# Mutating a minibinder against a DksA/TraR zinc finger protein

The target is a zinc finger DksA/TraR C4-type domain-containing protein from unclassified Elusimicrobiota.

Target sequence: MEKEKLARYKRALINLAIELKKSLESGNSMSAVVSLDDPIGRLSRAEALQSQEMSLGLKAGMRRRYDMIGSALYAIEEGTYGTCVGCKKPIGEARLDALPETPLCVDCSA

Starting binder: SPEYLLKKMLNSDDEEIRLLGIQIYVYLMIEDWIRDTQKEIDKGKEELKEELENLKQAAELFEFIIEEKIKEMQ

Structure prediction before any mutation:
């Protein structure tokens, strides 16, 4: 893969990390406000637990995303970026343009 | 040594340990990119200041991720 394309994918992955960081900060702040200082929650204990479970579910989904971003950045540094980890064939550029964090080609992701 | 420990983590059969190792490696790699970018700015490439700020924010994410994973292991 050309160095100029790798630099663009690296930048795209850094931007995704920033977007994810912003989402985590907003989600944590929103969850904390509802759980701690909501006048009604002074929430029942059951409602507080339900709010925490939704926040933890959101964090779990985001955890997969930042694991993928980290692994993609690692692959750029190792020189393996754009190679499907399932079949070792190249990942199509159109797929990388849309999903720069993907470790799998279309066929292996199905 | 820290480098040996990281290498062991990256080759671990435990997926969570391997992912933690990857995130530590990526954090260190971004810190290197920050230092290199700062050097280019010091040489007069002022257009790189936004890239430097973006790299710093990304480093904060990976630092947060690493800290959270370490807390979960305790």
């Amino acid at each position: 893969m050309e160095k100029e394309k790798l630099a663009r994918y690296k930048r795209a992955l850094i931007n995704l990390a920033i977007e994810l960081k912003k989402s985590l900060e907003s989600g944590n702040s929103m969850s904390a406000v509802v759980s701690l200082d909501d006048p009604i929650g002074r929430l029942s204990r059951a409602e507080a637990l339900q709010s925490q479970e939704m926040s933890l579910g959101l964090k779990a989904g985001m955890r997969r995303r930042y694991d993928m971003i980290g692994s993609a950045l690692y692959a750029i540094e190792e020189g393996t970026y754009g190679t499907c980890v399932g079949c070792k064939k190249p990942i199509g550029e159109a797929r990388l343009d849309a999903l720069p964090e993907t470790p799998l080609c279309v066929d292996c992701s199905a | 040594s820290p480098e040996y420990l990281l290498k062991k983590m990256l080759n671990s059969d435990d997926e969570e340990i391997r992912l933690l190792g990857i995130q530590i490696y990526v954090y260190l790699m971004i810190e290197d990119w920050i230092r290199d970018t700062q050097k280019e700015i010091d040489k007069g490439k002022e257009e790189l200041k936004e890239e430097l700020e973006n790299l710093k924010q990304a480093a904060e994410l990976f630092e947060f991720i690493i800290e959270e994973k370490i807390k979960e292991m305790q």

All structures and binding outcomes here are predictions from modeled interfaces, not measurements.

## Around target Leu73 and Tyr74

Step 1 combines Leu10Thr, Ile30Phe and Trp33Phe, and the predicted bond with the target is far weaker than in the starting design, which stays the parent. Thr10 adds a hydrogen bond to target Tyr74, Phe30 reaches target Leu73, and Phe33 trades Leu73 for target Ile14. However, the binder's Val26, Leu55 and Gln57 each lose a contact, so reshuffling the large side chains may disturb the surrounding fit.

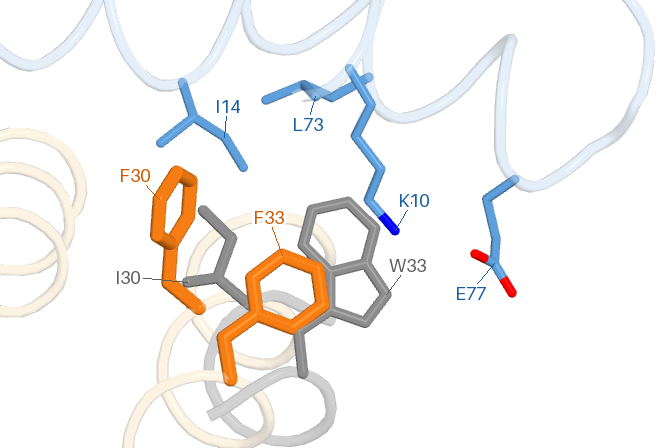
Trp33Phe and Ile30Phe near target Lys10, Ile14 and Leu73, with old side chains gray, new ones orange and target residues blue. These views use one predicted model apiece and draw its polar contacts as dashes; some don't hold up in repeat predictions, and the text doesn't count them.

Step 2 is Tyr25Lys, which likely favors complex formation. The tyrosine in helix 2 lies against target Tyr74 and Glu77, while the lysine keeps only Tyr74. A positive charge may suit this acidic neighborhood, though no salt bridge appears and the contacts alone don't explain the gain. This variant becomes the parent.

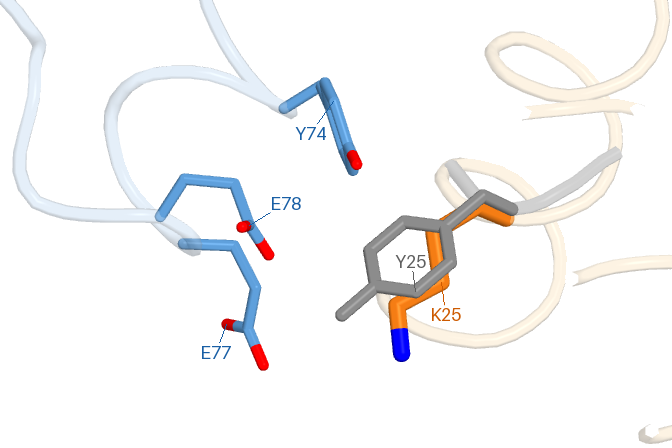
Tyr25Lys beside target Tyr74, Glu77 and Glu78.

## The contact faces of binder helices 2 and 3

Step 3 brings Leu19Phe, Gln23Trp and Phe62Trp, and computes as negative for binding. Phe19 only grazes the target, as the leucine does. Trp23 rests on target Arg63 and Asp67 and keeps a hydrogen bond to Asp67, but loses the one to target Tyr66's backbone. Trp62 leaves target Gly70 and Leu73 for Ala17 and Ile69. The larger rings may fit poorly, but no single mutation can be blamed, and the parent stays.

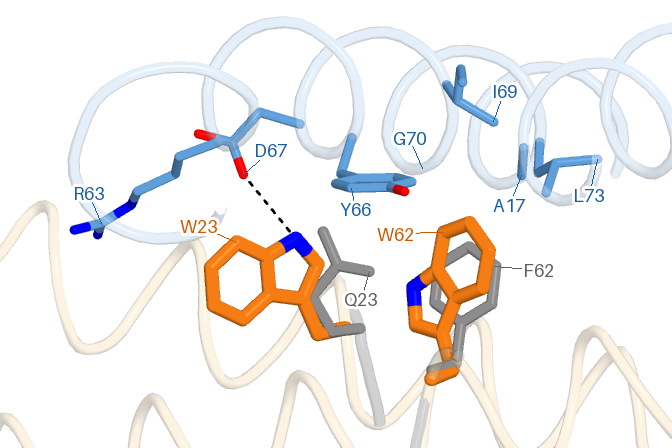
Phe62Trp and Gln23Trp near target Ala17, Arg63, Asp67, Ile69, Gly70 and Leu73.

Step 4 is Leu55Ile, Ala58Glu and Ile65Val, and the binding outlook is likely very negative. The variant has no reliable docked position and is dropped. In the parent, Leu55 and Ala58 cover target Ile14, and Ile65 meets target Tyr66. Pushing a carboxylate against a hydrophobic patch is a plausible cause.

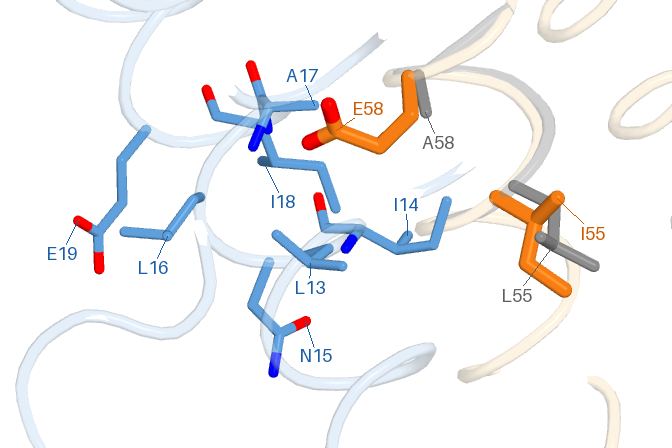
Ala58Glu and Leu55Ile laid onto the parent's pose near target Ile14, Ala17 and Ile18.

Step 5, Asn54Ile, is predicted to leave binding about unchanged. The asparagine sits against target Ile18, whereas the isoleucine only brushes it. Binder Trp33 gains contact with target Ile14 as Leu55 loses it, and binder Glu60 loses its salt bridge to target Lys21. The added hydrophobicity seems to find little to bury, and Asn54 stays.

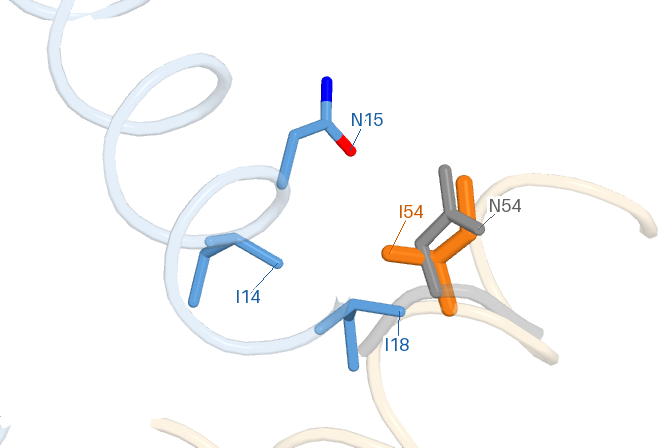
Asn54Ile beside target Ile14, Asn15 and Ile18.

Step 6 combines Leu19Gln, Gln57Glu and Leu61Ile, and the predicted binding call is a gain. Where Leu19 hardly reaches the target, Gln19 hydrogen-bonds to target Ser71 and the backbone of Asp67, a sensible match for a polar patch. Glu57 stays on target Ile18. Position 61 keeps target Lys21 but swaps Ala17 and Leu20 for Ile18 and Tyr66.

Elsewhere, binder Asn54 gains a hydrogen bond to target Asn15, while binder Gln23 and Glu60 lose their links to target Asp67 and Lys21, respectively. Credit belongs to the set, and all three mutations enter the new parent.

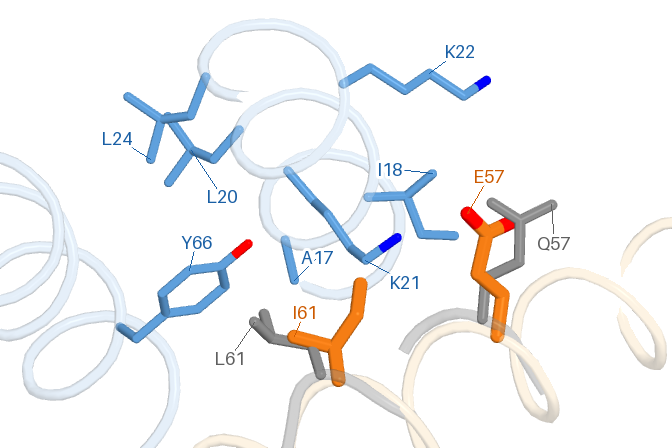
Leu61Ile and Gln57Glu near target Ala17, Ile18, Leu20, Lys21 and Tyr66.

## From target Asp67 across to Lys10 and Ile18

In step 7, the Gln23Asn variant is predicted to bind about as strongly as the parent. The glutamine now makes only glancing contact, and the shorter asparagine restores a hydrogen bond to target Asp67. That bond may merely replace one with water. The mutation is not kept.

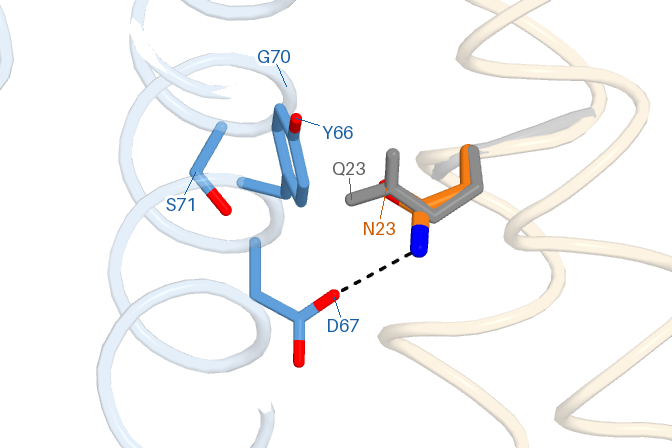
Gln23Asn beside target Tyr66, Asp67, Gly70 and Ser71.

Step 8, with Glu16Gln, Ile22Val and Glu57Gln, likely leaves complex formation unaffected, so the parent stands. Position 16 loses an already faint contact with target Arg63. Val22 still reaches target Tyr74, and Gln57 still meets target Ile18, so these conservative swaps preserve the packing.

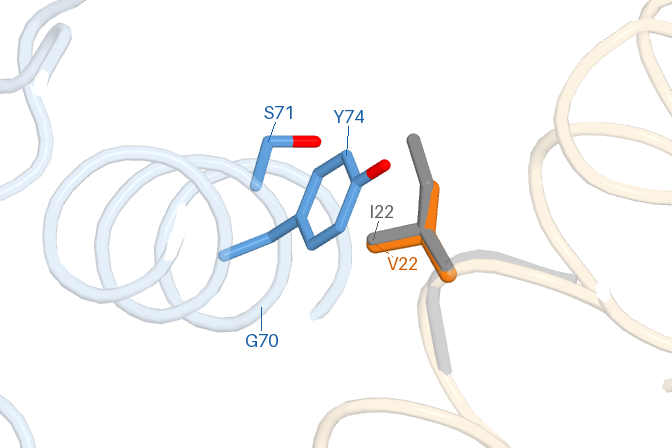
Ile22Val near target Gly70, Ser71 and Tyr74.

Step 9 tests Trp33Phe alone, and the computed outcome is negative for binding. The tryptophan spans target Lys10 and Leu73, but the smaller ring reaches only Lys10. Binder Met29, Asn54 and Leu55 also lose contacts. The broad indole apparently helps seat the binder across both target helices, which may account for part of step 1. Trp33 stays.

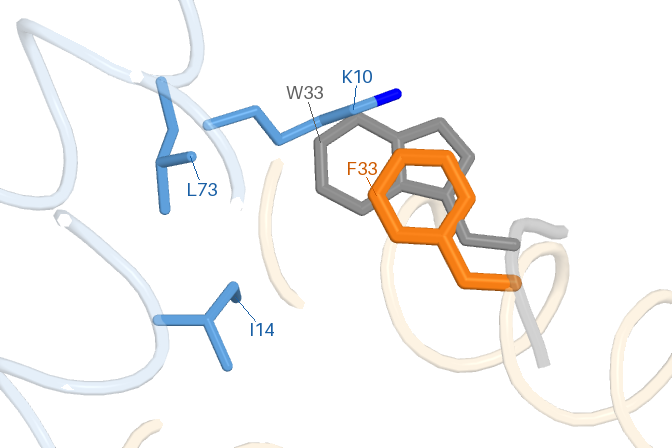
Trp33Phe among target Lys10, Ile14 and Leu73.

For step 10, Glu57Lys, the binding outlook is likely neutral. Both side chains lie against target Ile18, presumably through their aliphatic stems, so the charge at the tip seems to matter little. The parent keeps Glu57.

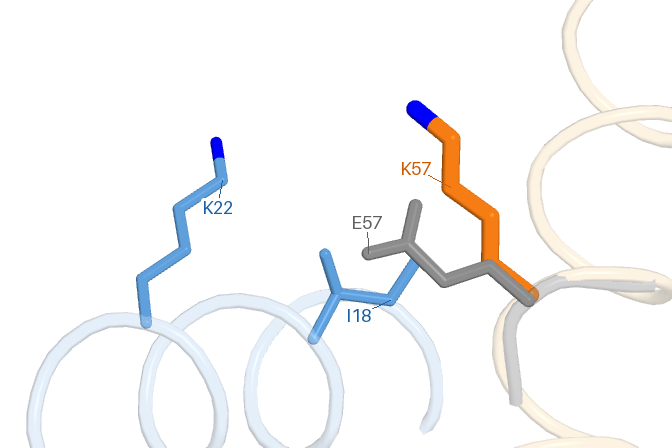
Glu57Lys beside target Ile18 and Lys22.

## Along target Ile14, Tyr66 and Tyr74

Step 11, combining Glu57Pro, Ala58Pro and Phe62Gln, is predicted to make a far poorer binder and is discarded. No convincing complex emerges. Prolines cannot donate backbone hydrogen bonds, so two in a row probably break helix 3 where it crosses target Ile14 and Ile18. Gln62 also removes the ring that covers target Gly70 and Leu73.

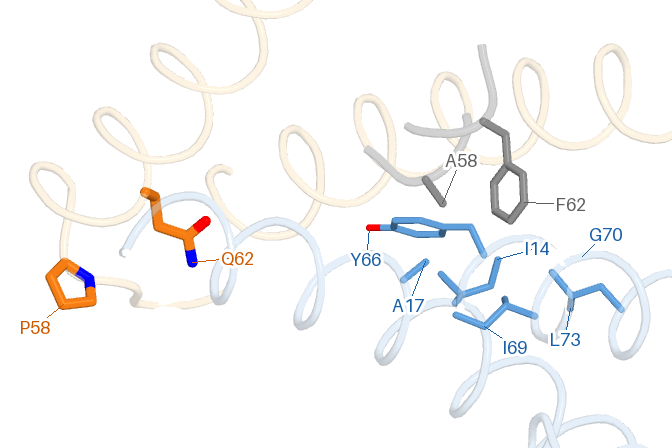
Phe62Gln and Ala58Pro laid onto the parent's pose near target Ile14, Gly70 and Leu73.

Step 12 is Gln19Leu, Gln23Arg and Ile61Arg, and the predicted call is a large loss. Leu19 gives up both of the glutamine's hydrogen bonds. Arg23 forms a salt bridge with target Asp67, but binder Lys69 loses its own. Arg61 hydrogen-bonds to target Tyr66, yet leaves Ile18 and puts a positive charge near target Lys21. Binder Phe62 also slips off target Leu73. The new polar contacts apparently cannot cover these costs, and the parent stays.

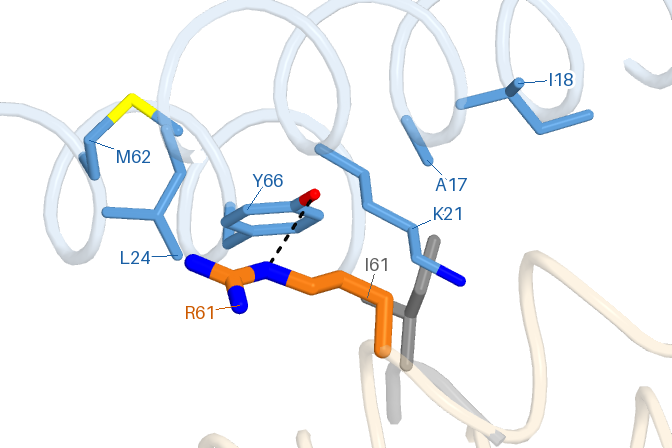
Ile61Arg near target Ile18, Lys21 and Tyr66.

In step 13, Leu10Ile gives a modeled bond about as strong as the parent's. Either isomer reaches from helix 1 to target Tyr74, so the exact branching seems unimportant. Leu10 remains.

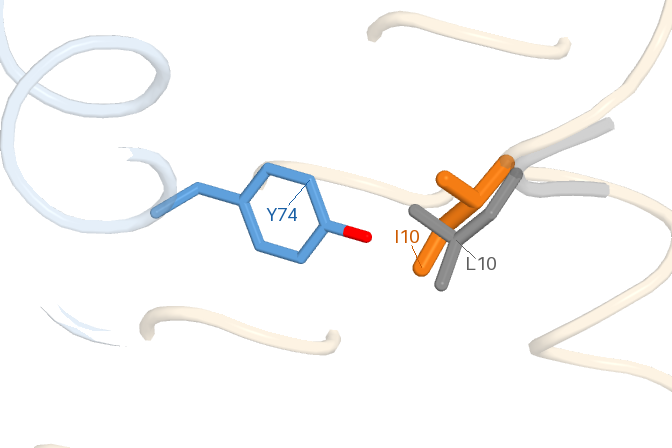
Leu10Ile beside target Tyr74.

Step 14, with Ile22Phe, Trp33Asp and Ala58Arg, likely disfavors complex formation severely. The variant cannot be placed with confidence and is dropped. Phe22 may crowd target Tyr74, Asp33 removes the indole spanning target Lys10 and Leu73, and Arg58 sets a long, charged side chain against target Ile14. Any of these could contribute.

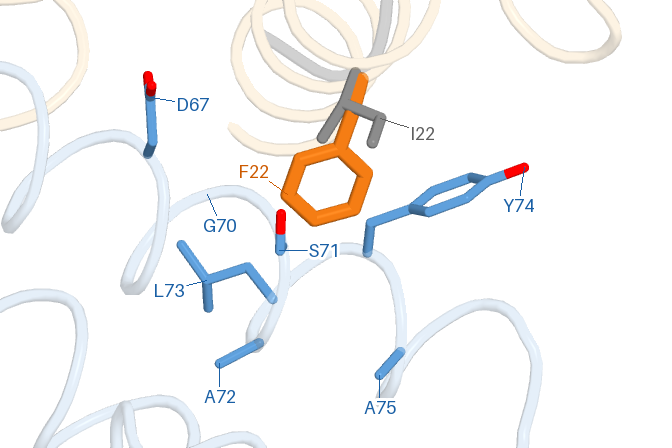
Ile22Phe laid onto the parent's pose near target Gly70, Ser71 and Tyr74.

## Helix 3 and its neighbors, from target Arg11 to Arg63

Step 15 combines Glu57Gln, Phe62His and Glu72Tyr, and computes as flat for binding. Gln57 keeps target Ile18, His62 only skims target Ala17 and Leu73, and Tyr72 replaces a salt bridge to target Arg63 with packing. Binder Gln19 loses its bond to target Ser71, while binder Ile22, Gln23 and Phe64 gain contacts that may compensate. None of the three mutations is kept.

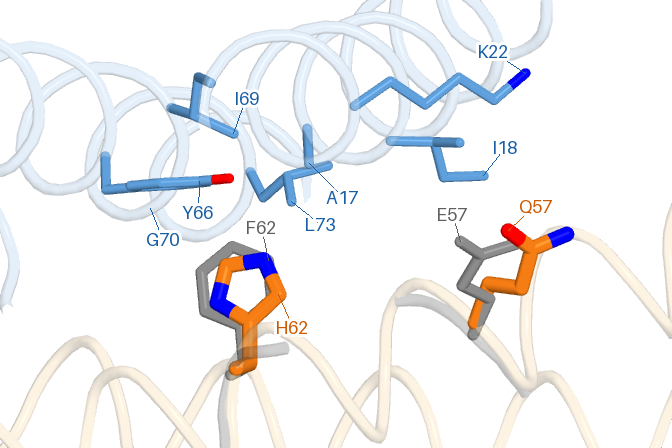
Phe62His and Glu57Gln near target Ala17, Ile18, Gly70 and Leu73.

For step 16, Glu16Asp, Glu51Asp and Ile61Pro, the binding outlook is likely negative. Asp16 has no steady partner, and Pro61 keeps target Lys21 and Tyr66 but loses Ile18. Two salt bridges appear, from Asp51 to target Arg11 and from binder Glu60 to target Lys21. Helix strain and lost packing from the proline may outweigh them, and the parent stands.

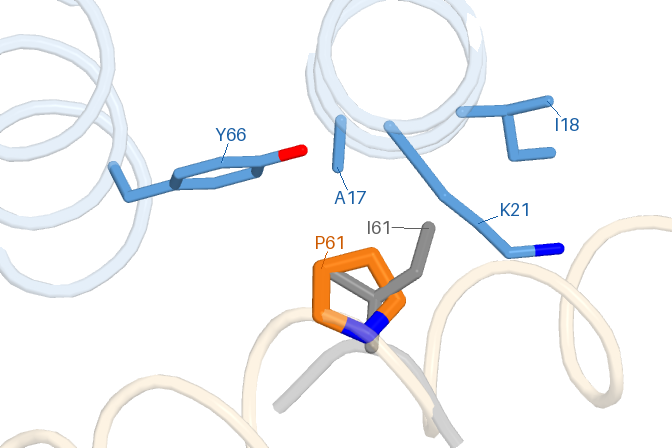
Ile61Pro near target Ala17, Ile18, Lys21 and Tyr66.

Step 17, with Trp33Thr, Ala58Trp and Lys69Met, is predicted to leave a much poorer binder, with no dependable binding pose. Thr33 is probably too short to span target Lys10 and Leu73, and Trp58 probably crowds target Ile14. Met69 cannot form the lysine's salt bridge to target Asp67, although it does remove a positive charge near target Arg63. The parent stays.

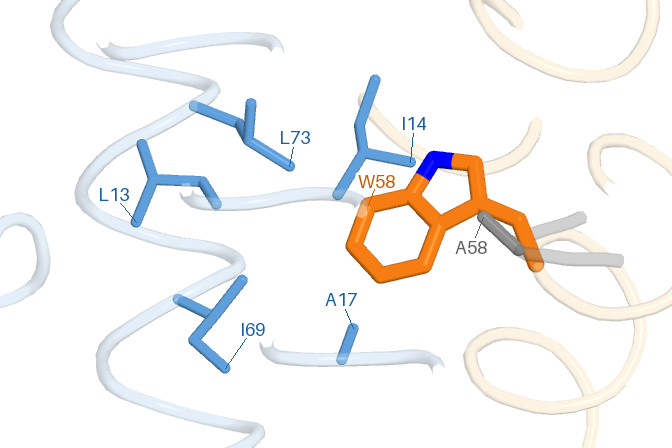
Ala58Trp near target Ile14, Ala17, Ile69 and Leu73.

Step 18 is Met29Leu, Phe64Leu and Glu72Met, and the predicted call is no real change. Leu29 keeps target Glu77 but loses Leu73, and Leu64 leaves target Leu58 and only grazes Lys21. Met72 lies against target Arg63 without a salt bridge, while binder Glu51 gains contact with target Arg11. These positions seem tolerant, but the set is not carried forward.

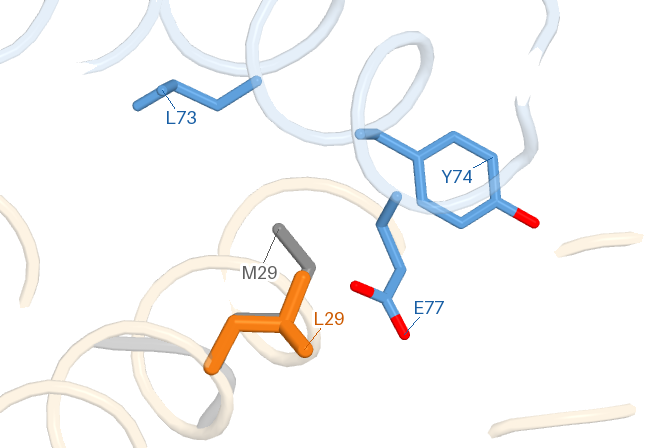
Met29Leu beside target Leu73, Tyr74 and Glu77.

In step 19, the variant with Glu51Lys, Phe62His and Glu72Gln is predicted to bind far more weakly than the parent, and it is dropped. It has no trustworthy pose. His62 is tolerated in step 15, as is losing the charge at position 72, so suspicion falls on Lys51 repelling target Arg11, or on the combination.

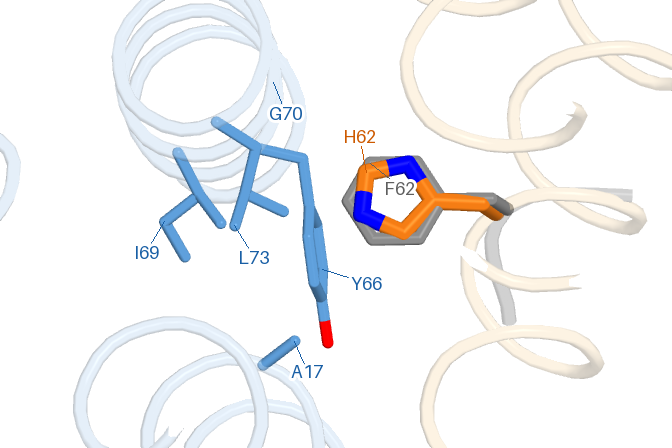
Phe62His laid onto the parent's pose near target Ala17, Gly70 and Leu73.

## The whole interface

The best design is the parent from step 6, carrying Leu19Gln, Tyr25Lys, Gln57Glu and Leu61Ile. It is predicted to bind far better than the starting design, with a confidently modeled interface.

Final binder: SPEYLLKKMLNSDDEEIRQLGIQIKVYLMIEDWIRDTQKEIDKGKEELKEELENLKEAAEIFEFIIEEKIKEMQ

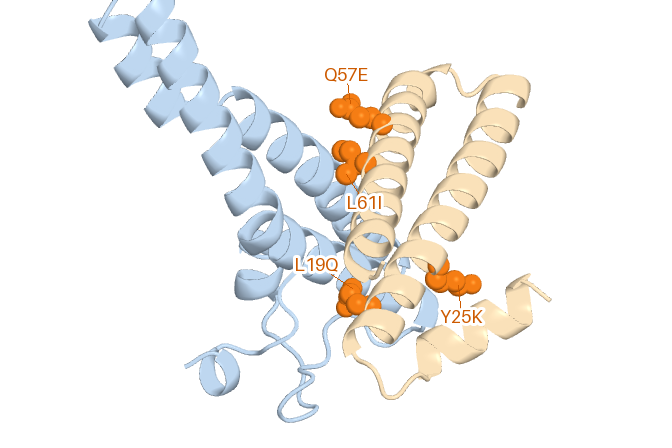
The final complex, with the target pale blue, the binder pale orange and side chains that differ from the start as orange spheres.

The predictions favor a hydrophobic center over target Ile14, Ile18, Tyr66, Gly70, Leu73 and Tyr74. On the binder, that means a broad ring at Trp33, aliphatic side chains at 10, 22, 26, 30, 55, 61 and 65, and Phe62, although histidine passes there in one combination. Ala58 probably needs to stay small: every replacement comes with a large predicted loss, though always alongside other mutations.

Around that center, the predictions favor lysine over tyrosine at 25, and a design in which Gln19 hydrogen-bonds to target Asp67 and Ser71. Position 57 accepts glutamate, glutamine or lysine, and position 72 can manage without its salt bridge. They argue against shrinking Trp33, putting prolines in helix 3, and trading central packing for extra salt bridges. More tentatively, they also discourage positive charges facing target Arg11 or Lys21.